# Changing a minibinder against a DUF3168 protein

Our target was a DUF3168 domain-containing protein from Methylobacteriaceae.

Target sequence: MIYAGIAALLRADQQLSAVVGDRVYFLDAEQLGDYPDIIQYPSSGAPAETIEGAAPPWTRRISIECRGTTYAEAHRVGEHVLRILNNRVGLADDENIQACRVVSDVPLADDTSSIKRRVLDFRITHSPA

Starting minibinder: SPVYAAFKAFKERTLKTIEEADEAYEEFKRFAEEEAAKTKDPDTKRRISYIIMNYSAHVAYVRLKLREAAQ

Folding the sequences together gives this model.
Amino acid sequence: MIYAGIAALLRADQQLSAVVGDRVYFLDAEQLGDYPDIIQYPSSGAPAETIEGAAPPWTRRISIECRGTTYAEAHRVGEHVLRILNNRVGLADDENIQACRVVSDVPLADDTSSIKRRVLDFRITHSPA
Amino acid sequence: SPVYAAFKAFKERTLKTIEEADEAYEEFKRFAEEEAAKTKDPDTKRRISYIIMNYSAHVAYVRLKLREAAQ
Repeated sequence: MIYAGIAALLRADQQLSAVVGDRVYFLDAEQLGDYPDIIQYPSSGAPAETIEGAAPPWTRRISIECRGTTYAEAHRVGEHVLRILNNRVGLADDENIQACRVVSDVPLADDTSSIKRRVLDFRITHSPA
Repeated sequence: SPVYAAFKAFKERTLKTIEEADEAYEEFKRFAEEEAAKTKDPDTKRRISYIIMNYSAHVAYVRLKLREAAQ
């Protein structure tokens, strides 16, 4: 599964894991308390199981939400995610990434939230490894 | 929730081989799906599916580490 493969890649990077630890989650994290962290989910509210086309390779848009207690922290996490994922190819667990490109990079300015967010959308072309 | 409690316990397992990681995932998934079948509440079913996904991500990381150690 591509989400599991992406999470494994992010958690395996020493610089990023020094900041977020193993706090890379899919959708609503069942335990929210430690920041910074990363949440991944399908972009634009599409169901997680929706796959474009019947046969590989598949192309989908995935949101990587970088969360921190400050904008600088959320920004820093996002820089690591960009370094790891933008233009990435190769093995991601049981998936092979053929193309991975950031297509949106938006800071969410919500002055009412103590948690600051930077959302990176990636367009990812992948197939079974 | 019994699925979340199982998730925490499964994360503490020592997995020494790819086969052990695959077996642990299938065991957890089967348990979680059985728990999801006990309710008609779509929110509870959705939360269980998220926990299955998060355990999938854990075993994917374990498989990555095991492959690196074998190199």

Every effect you will hear about rests on a computed judgment of the interface, so both structures and outcomes are predictions, not measurements.

## Design 1: R67N

We began with R67N, which came out far behind the starting design in the prediction. The binder's R67, on its third helix, had formed a salt bridge with D93 in a target loop. Asparagine is shorter and neutral, so it probably could not replace that pairing, and the binder found no reliable placement.

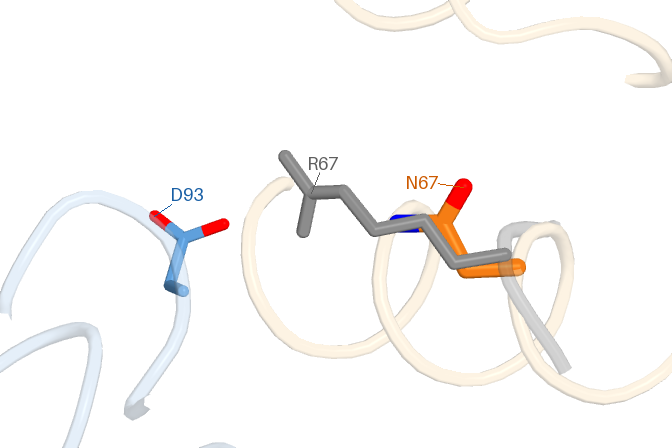
R67N near target D93, with the old side chain in gray, the new one in orange and target residues in blue. These views use one predicted model apiece and draw its polar contacts as dashes; the text goes by what most predictions agree on, which may be fewer bonds.

## Design 2: R67Q

R67Q also greatly reduced predicted binding. Glutamine reaches a little farther than asparagine, yet the modelled complex was again uncertain. Apparently a longer hydrogen-bonding side chain was not enough for the target's D93 without a positive charge.

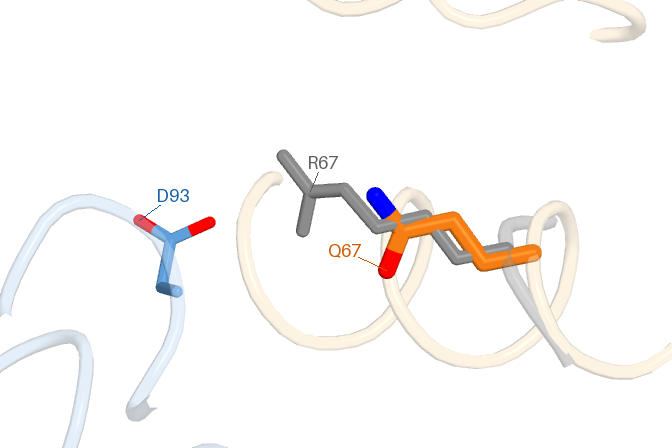
R67Q beside target D93.

## Design 3: R67I

The calculation disfavored R67I, though less severely. Isoleucine offers neither charge nor side-chain hydrogen bonds to the target's D93, and no convincing arrangement emerged. Losing the salt bridge was the likely common cost of these substitutions, but the contacts did not explain why this one cost less.

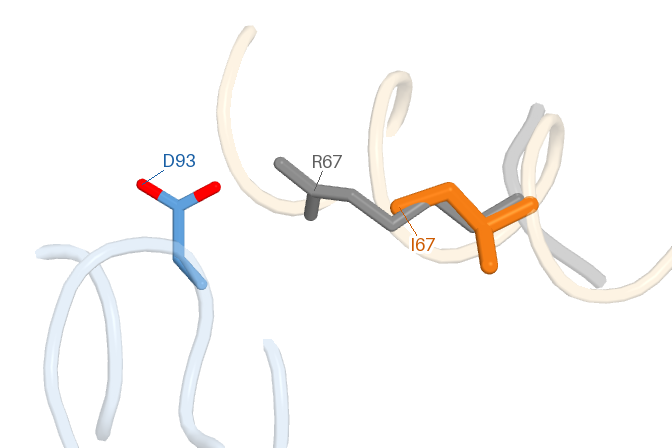
R67I with target D93.

## Design 4: A60Y

With A60Y, predicted binding fell sharply. The binder's A60, also on the third helix, had nestled against the target's A4 and D93. With tyrosine there, the model could not place the binder confidently, which suggested too little room for a ring. The starting design remained the current lead.

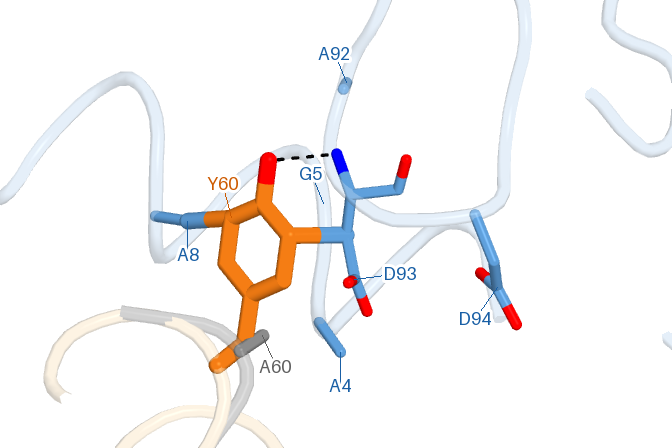
A60Y among target residues including A4, G5, A8 and D93.

## Design 5: Y50D

Y50D came out far ahead in the prediction and became the current lead. The binder's Y50, earlier in the third helix, had rested against the target's F26 and L27, and aspartate touched the same residues. So the contacts did not explain the gain. Perhaps a smaller side chain simply sat more comfortably there.

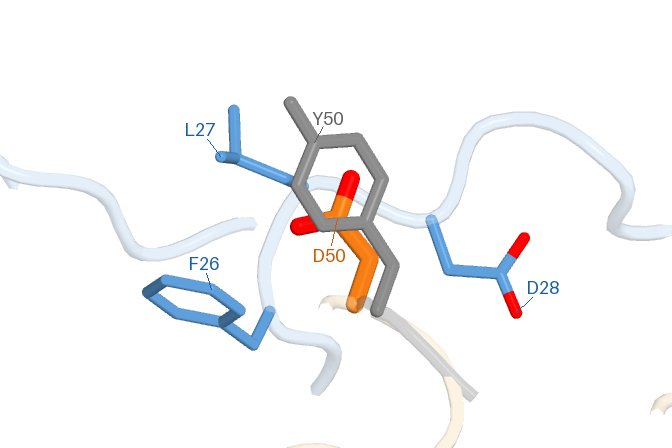
Y50D alongside target F26, L27 and D28.

## Design 6: A60L

A60L was strongly disfavored relative to the new lead. The snug contact of alanine with the target's A4 and D93 gave way to an uncertain complex. Leucine is a good helix former, so, as with tyrosine, bulk seemed the likelier problem.

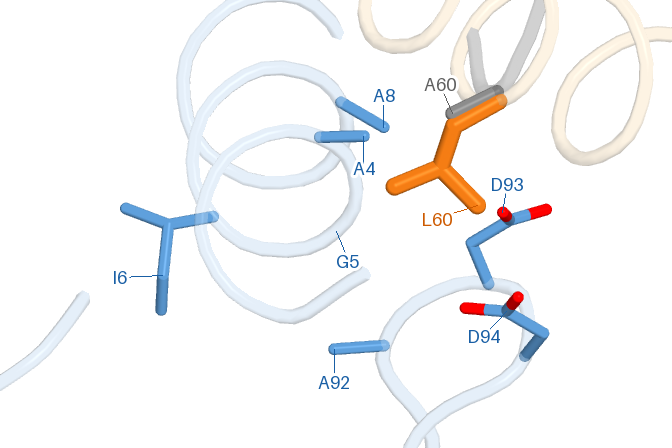
A60L, laid onto the earlier design's pose, near target A4, G5, A8 and D93.

## Design 7: K11R + Y61F

K11R + Y61F improved predicted binding, and both changes were carried forward. On the binder's first helix, K11 had made no lasting contact. Arginine formed a salt bridge with the target's D22, despite lying near the like charge of the target's own R11.

On the third helix, the binder's F61 covered the target's A8, R11 and A12, just as tyrosine had. The binder's H58 also gained a hydrogen bond to the target's R11. The new polar contacts plausibly helped, but neither change was tested alone.

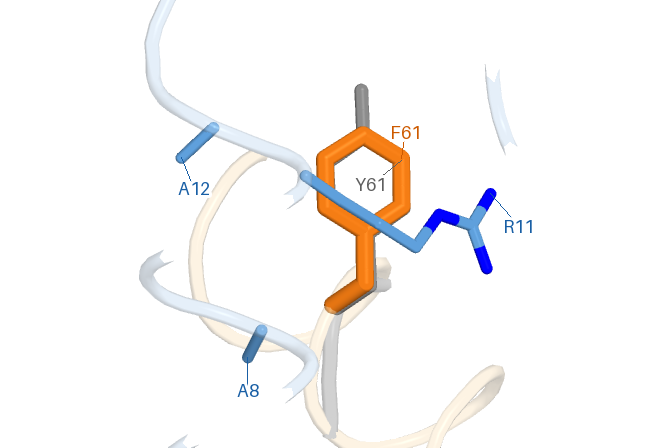
Y61F against target A8, R11 and A12.

## Design 8: M53F + R63N

M53F + R63N landed far behind the current lead in the prediction. Both positions lay on the binder's third helix, where M53 had fitted against the target's M1, Y3 and F26, and R63 had formed a salt bridge with the target's D93. The variant had no dependable placement. A rigid ring replacing flexible methionine, the lost charge, or both could have been responsible.

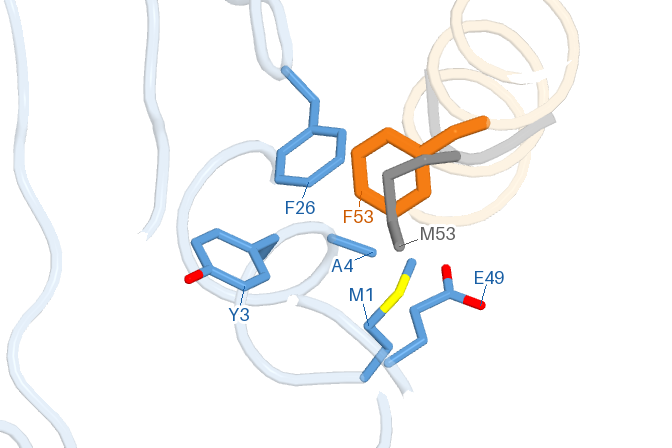
M53F with target M1, Y3, A4, F26 and E49.

## Design 9: I51E + R63H

Predicted binding dropped steeply with I51E + R63H, and the modelled interface became unreliable. The binder's I51, on the third helix, had only grazed the target's D28, where glutamate might have been repelled. Histidine, shorter than arginine and mostly neutral, was a doubtful partner for the target's D93. We could not separate those effects.

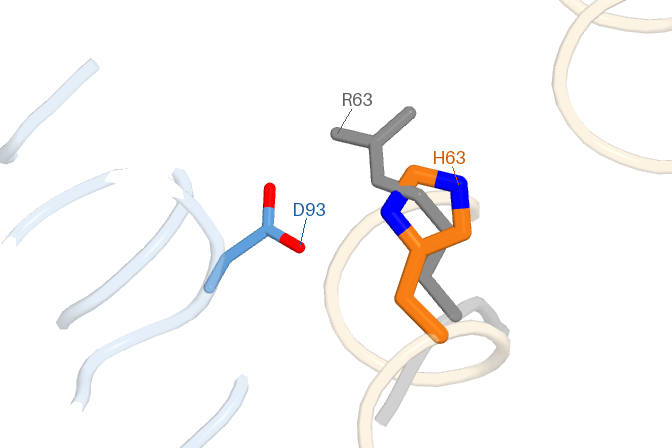
R63H near target D93.

## Design 10: D50S + L64A

The calculation heavily disfavored D50S + L64A. The binder's S50 still touched the target's L27 and hydrogen-bonded to the backbone of F26. Farther along the third helix, though, L64 had lain against the target's A8 and A12, and alanine no longer held that contact.

The effects spread. The binder's R46 gained a salt bridge with target D28, and its M53 met target A4. Meanwhile, binder N54 lost its packing against target F26, H58 its hydrogen bond to target R11, and A60 its contact with target A4. Removing leucine may have let the helix shift, although serine could have contributed.

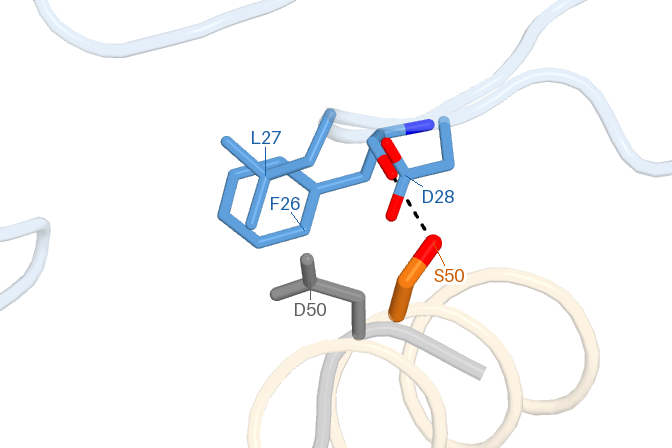
D50S beside target F26, L27 and D28.

## Design 11: T14P + A57G

T14P + A57G came out ahead in the prediction and took over as the current lead. Position 14, in a binder loop, had no persistent target contact as threonine or proline. On the third helix, A57 had pressed against the target's A4, whereas glycine only brushed A4, A7 and A8.

Proline may have stiffened the loop, or glycine may have eased a tight fit, although it usually destabilizes helices. The contacts did not settle it.

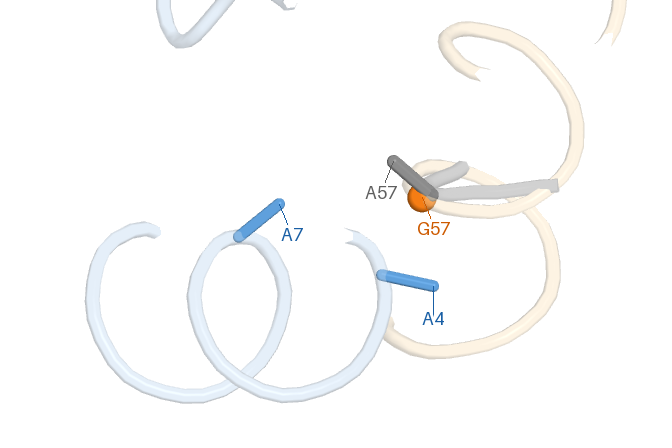
A57G facing target A4 and A7.

## Design 12: A60I + L64F

A60I + L64F reduced predicted binding by a wide margin. The binder's A60 had met the target's A4 and D93, and its L64 the target's A8 and A12. Enlarging both left the complex poorly defined. Crowding would fit the earlier results at position 60, so this told us little about phenylalanine at 64.

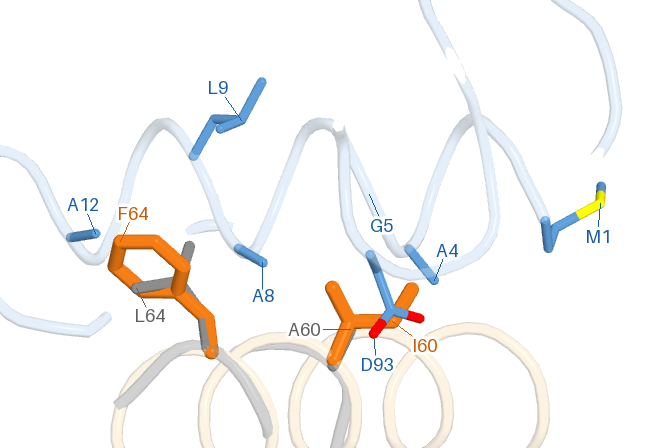
A60I + L64F, laid onto the earlier design's pose, near target A4, A8, A12 and D93.

## Design 13: F61S + R63F

F61S + R63F was strongly disfavored by the calculation. Serine removed the binder's ring from the target's A8, R11 and A12, while phenylalanine removed a charged partner of the target's D93. Either loss might explain why no trustworthy placement remained.

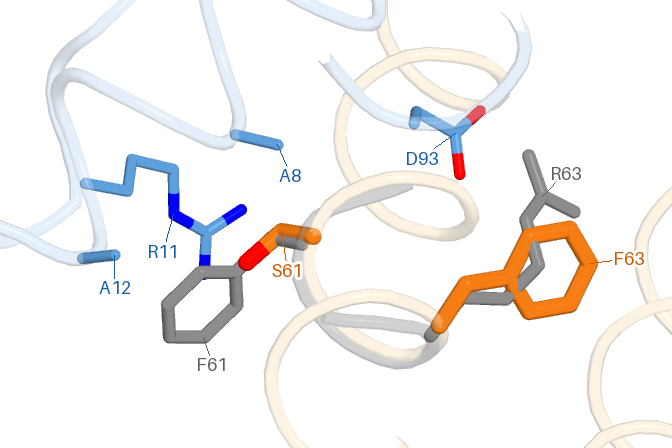
F61S + R63F, laid onto the earlier design's pose, with target A8, R11, A12 and D93.

## Design 14: F61E

F61E on its own fell far behind in the prediction. You might have expected glutamate to pair with the target's R11, but the model found no convincing complex. The target's A8 and A12, together with the hydrocarbon stretch of its R11, probably offered a surface better suited to a ring than to a charge.

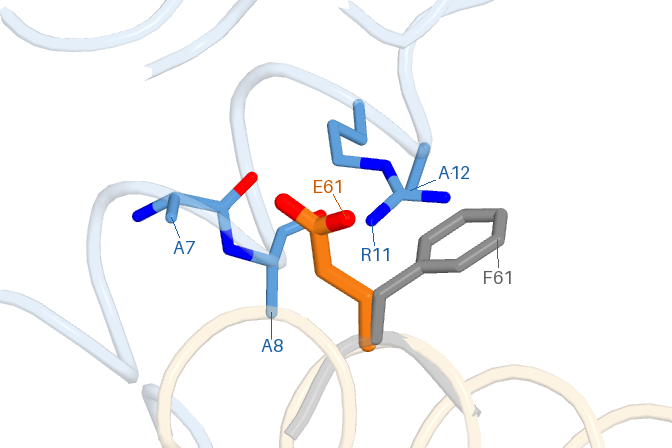
F61E, laid onto the earlier design's pose, with target A7, A8, R11 and A12.

## Design 15: D50N + F61Y

With D50N + F61Y, predicted binding was essentially unchanged, and the current lead stayed. The binder's N50 kept contact with the target's L27, left F26 and hydrogen-bonded to D28. Tyrosine covered the target's A8, R11 and A12 as phenylalanine had. Unless the changes offset each other, position 50 did not need a negative charge, and either ring suited position 61.

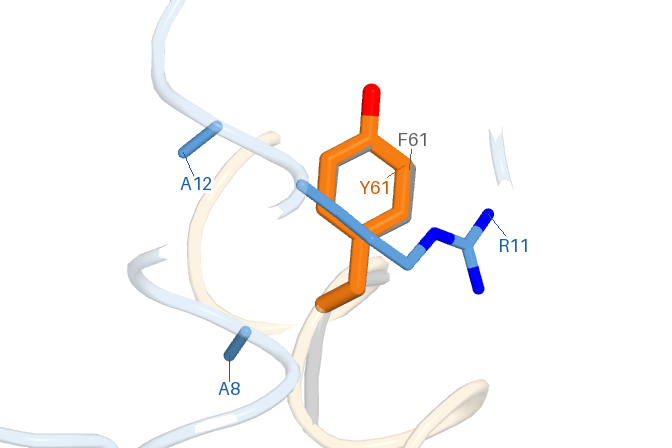
F61Y over target A8, R11 and A12.

## Design 16: F61M + R67L

The prediction put F61M + R67L far behind, with the binder's position unresolved. Methionine replaced the ring lying on the target's A8, R11 and A12, and leucine could not form the salt bridge to the target's D93. Because replacing the binder's R67 had already been costly alone, we could not judge methionine separately.

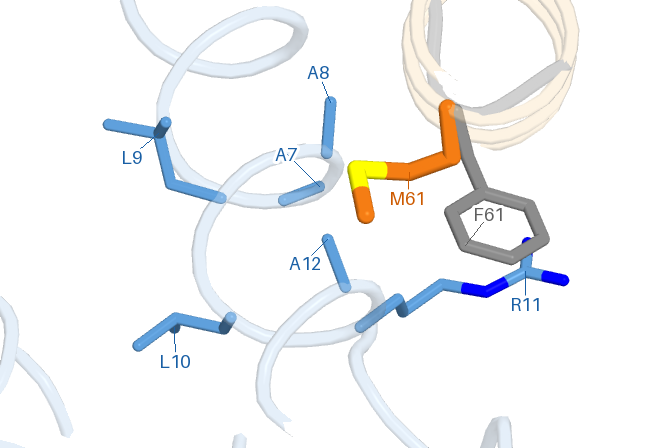
F61M, laid onto the earlier design's pose, near target A8, R11 and A12.

## Design 17: N54E

N54E caused a large reduction in predicted binding. The binder's N54, on the third helix, had tucked against the target's Y25, F26 and A29 and hydrogen-bonded to the backbone of F26. With glutamate, the modelled arrangement was uncertain. A longer, charged side chain probably fitted this strand edge less well than a compact, neutral amide.

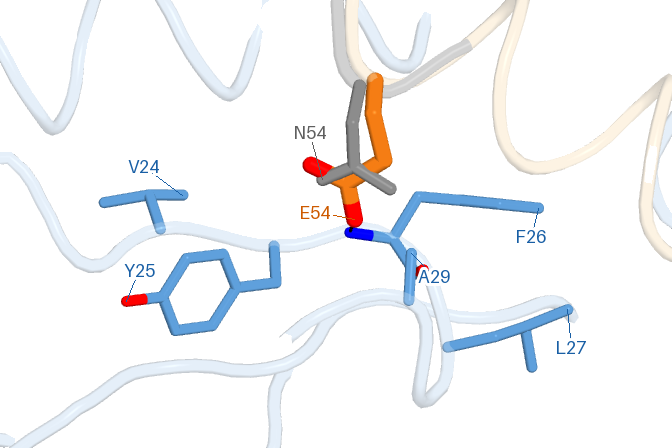
N54E among target V24, Y25, F26, L27 and A29.

## Design 18: Y4H + N54E

Y4H + N54E was likewise heavily disfavored. On the binder's first helix, histidine still touched the target's E30 but lost the hydrogen bond tyrosine had made to its backbone. The binder's E54 kept the bond to the target's F26 backbone and the contacts with Y25 and A29, but no longer packed against F26. The binder's H58 also lost its hydrogen bond to target R11. Since N54E had been costly alone, histidine's share was unclear.

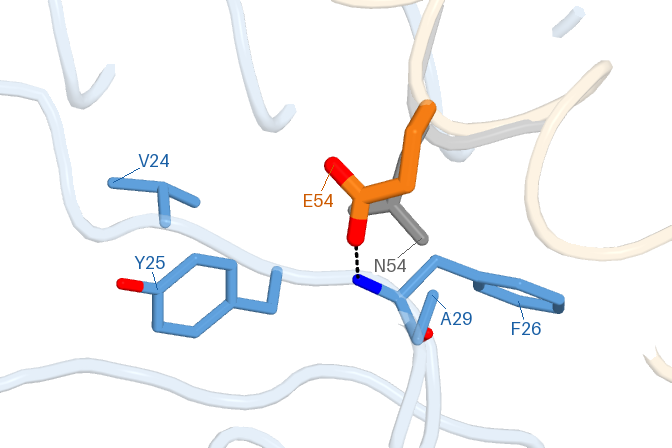
N54E with target V24, Y25, F26 and A29.

## What this target wanted from a binder

The best design was design 11, carrying K11R + T14P + Y50D + A57G + Y61F. It came out far ahead of the start in the prediction, with a confidently modelled interface.

Final minibinder: SPVYAAFKAFRERPLKTIEEADEAYEEFKRFAEEEAAKTKDPDTKRRISDIIMNYSGHVAFVRLKLREAAQ

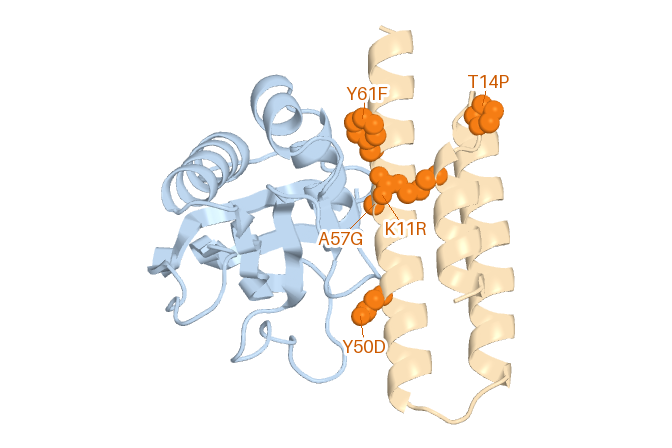
The whole final complex, with the target in pale blue, the binder in pale orange and side chains that differ from the start as orange spheres.

So what did the predictions favor? The binder's third helix carried most of the interface. Facing the target's D93, they favored arginine at binder positions 67 and 63, although 63 was only ever changed in combination. Along the target's helix, they favored a small alanine at 60 and an aromatic ring at 61, with L64 retained against target A8 and A12.

Around the target's F26, they favored neutral asparagine at binder position 54 and a compact polar residue, aspartate or apparently asparagine, at 50, with M53 retained nearby. The binder's Y4, R11 and H58 added polar contacts to the target's E30, D22 and R11, respectively, but their individual worth was not isolated. P14 and G57 were favored as a pair.

The clearest things to avoid, according to the predictions, were removing the arginine at 67, adding bulk at 60, and placing glutamate at 54 or 61.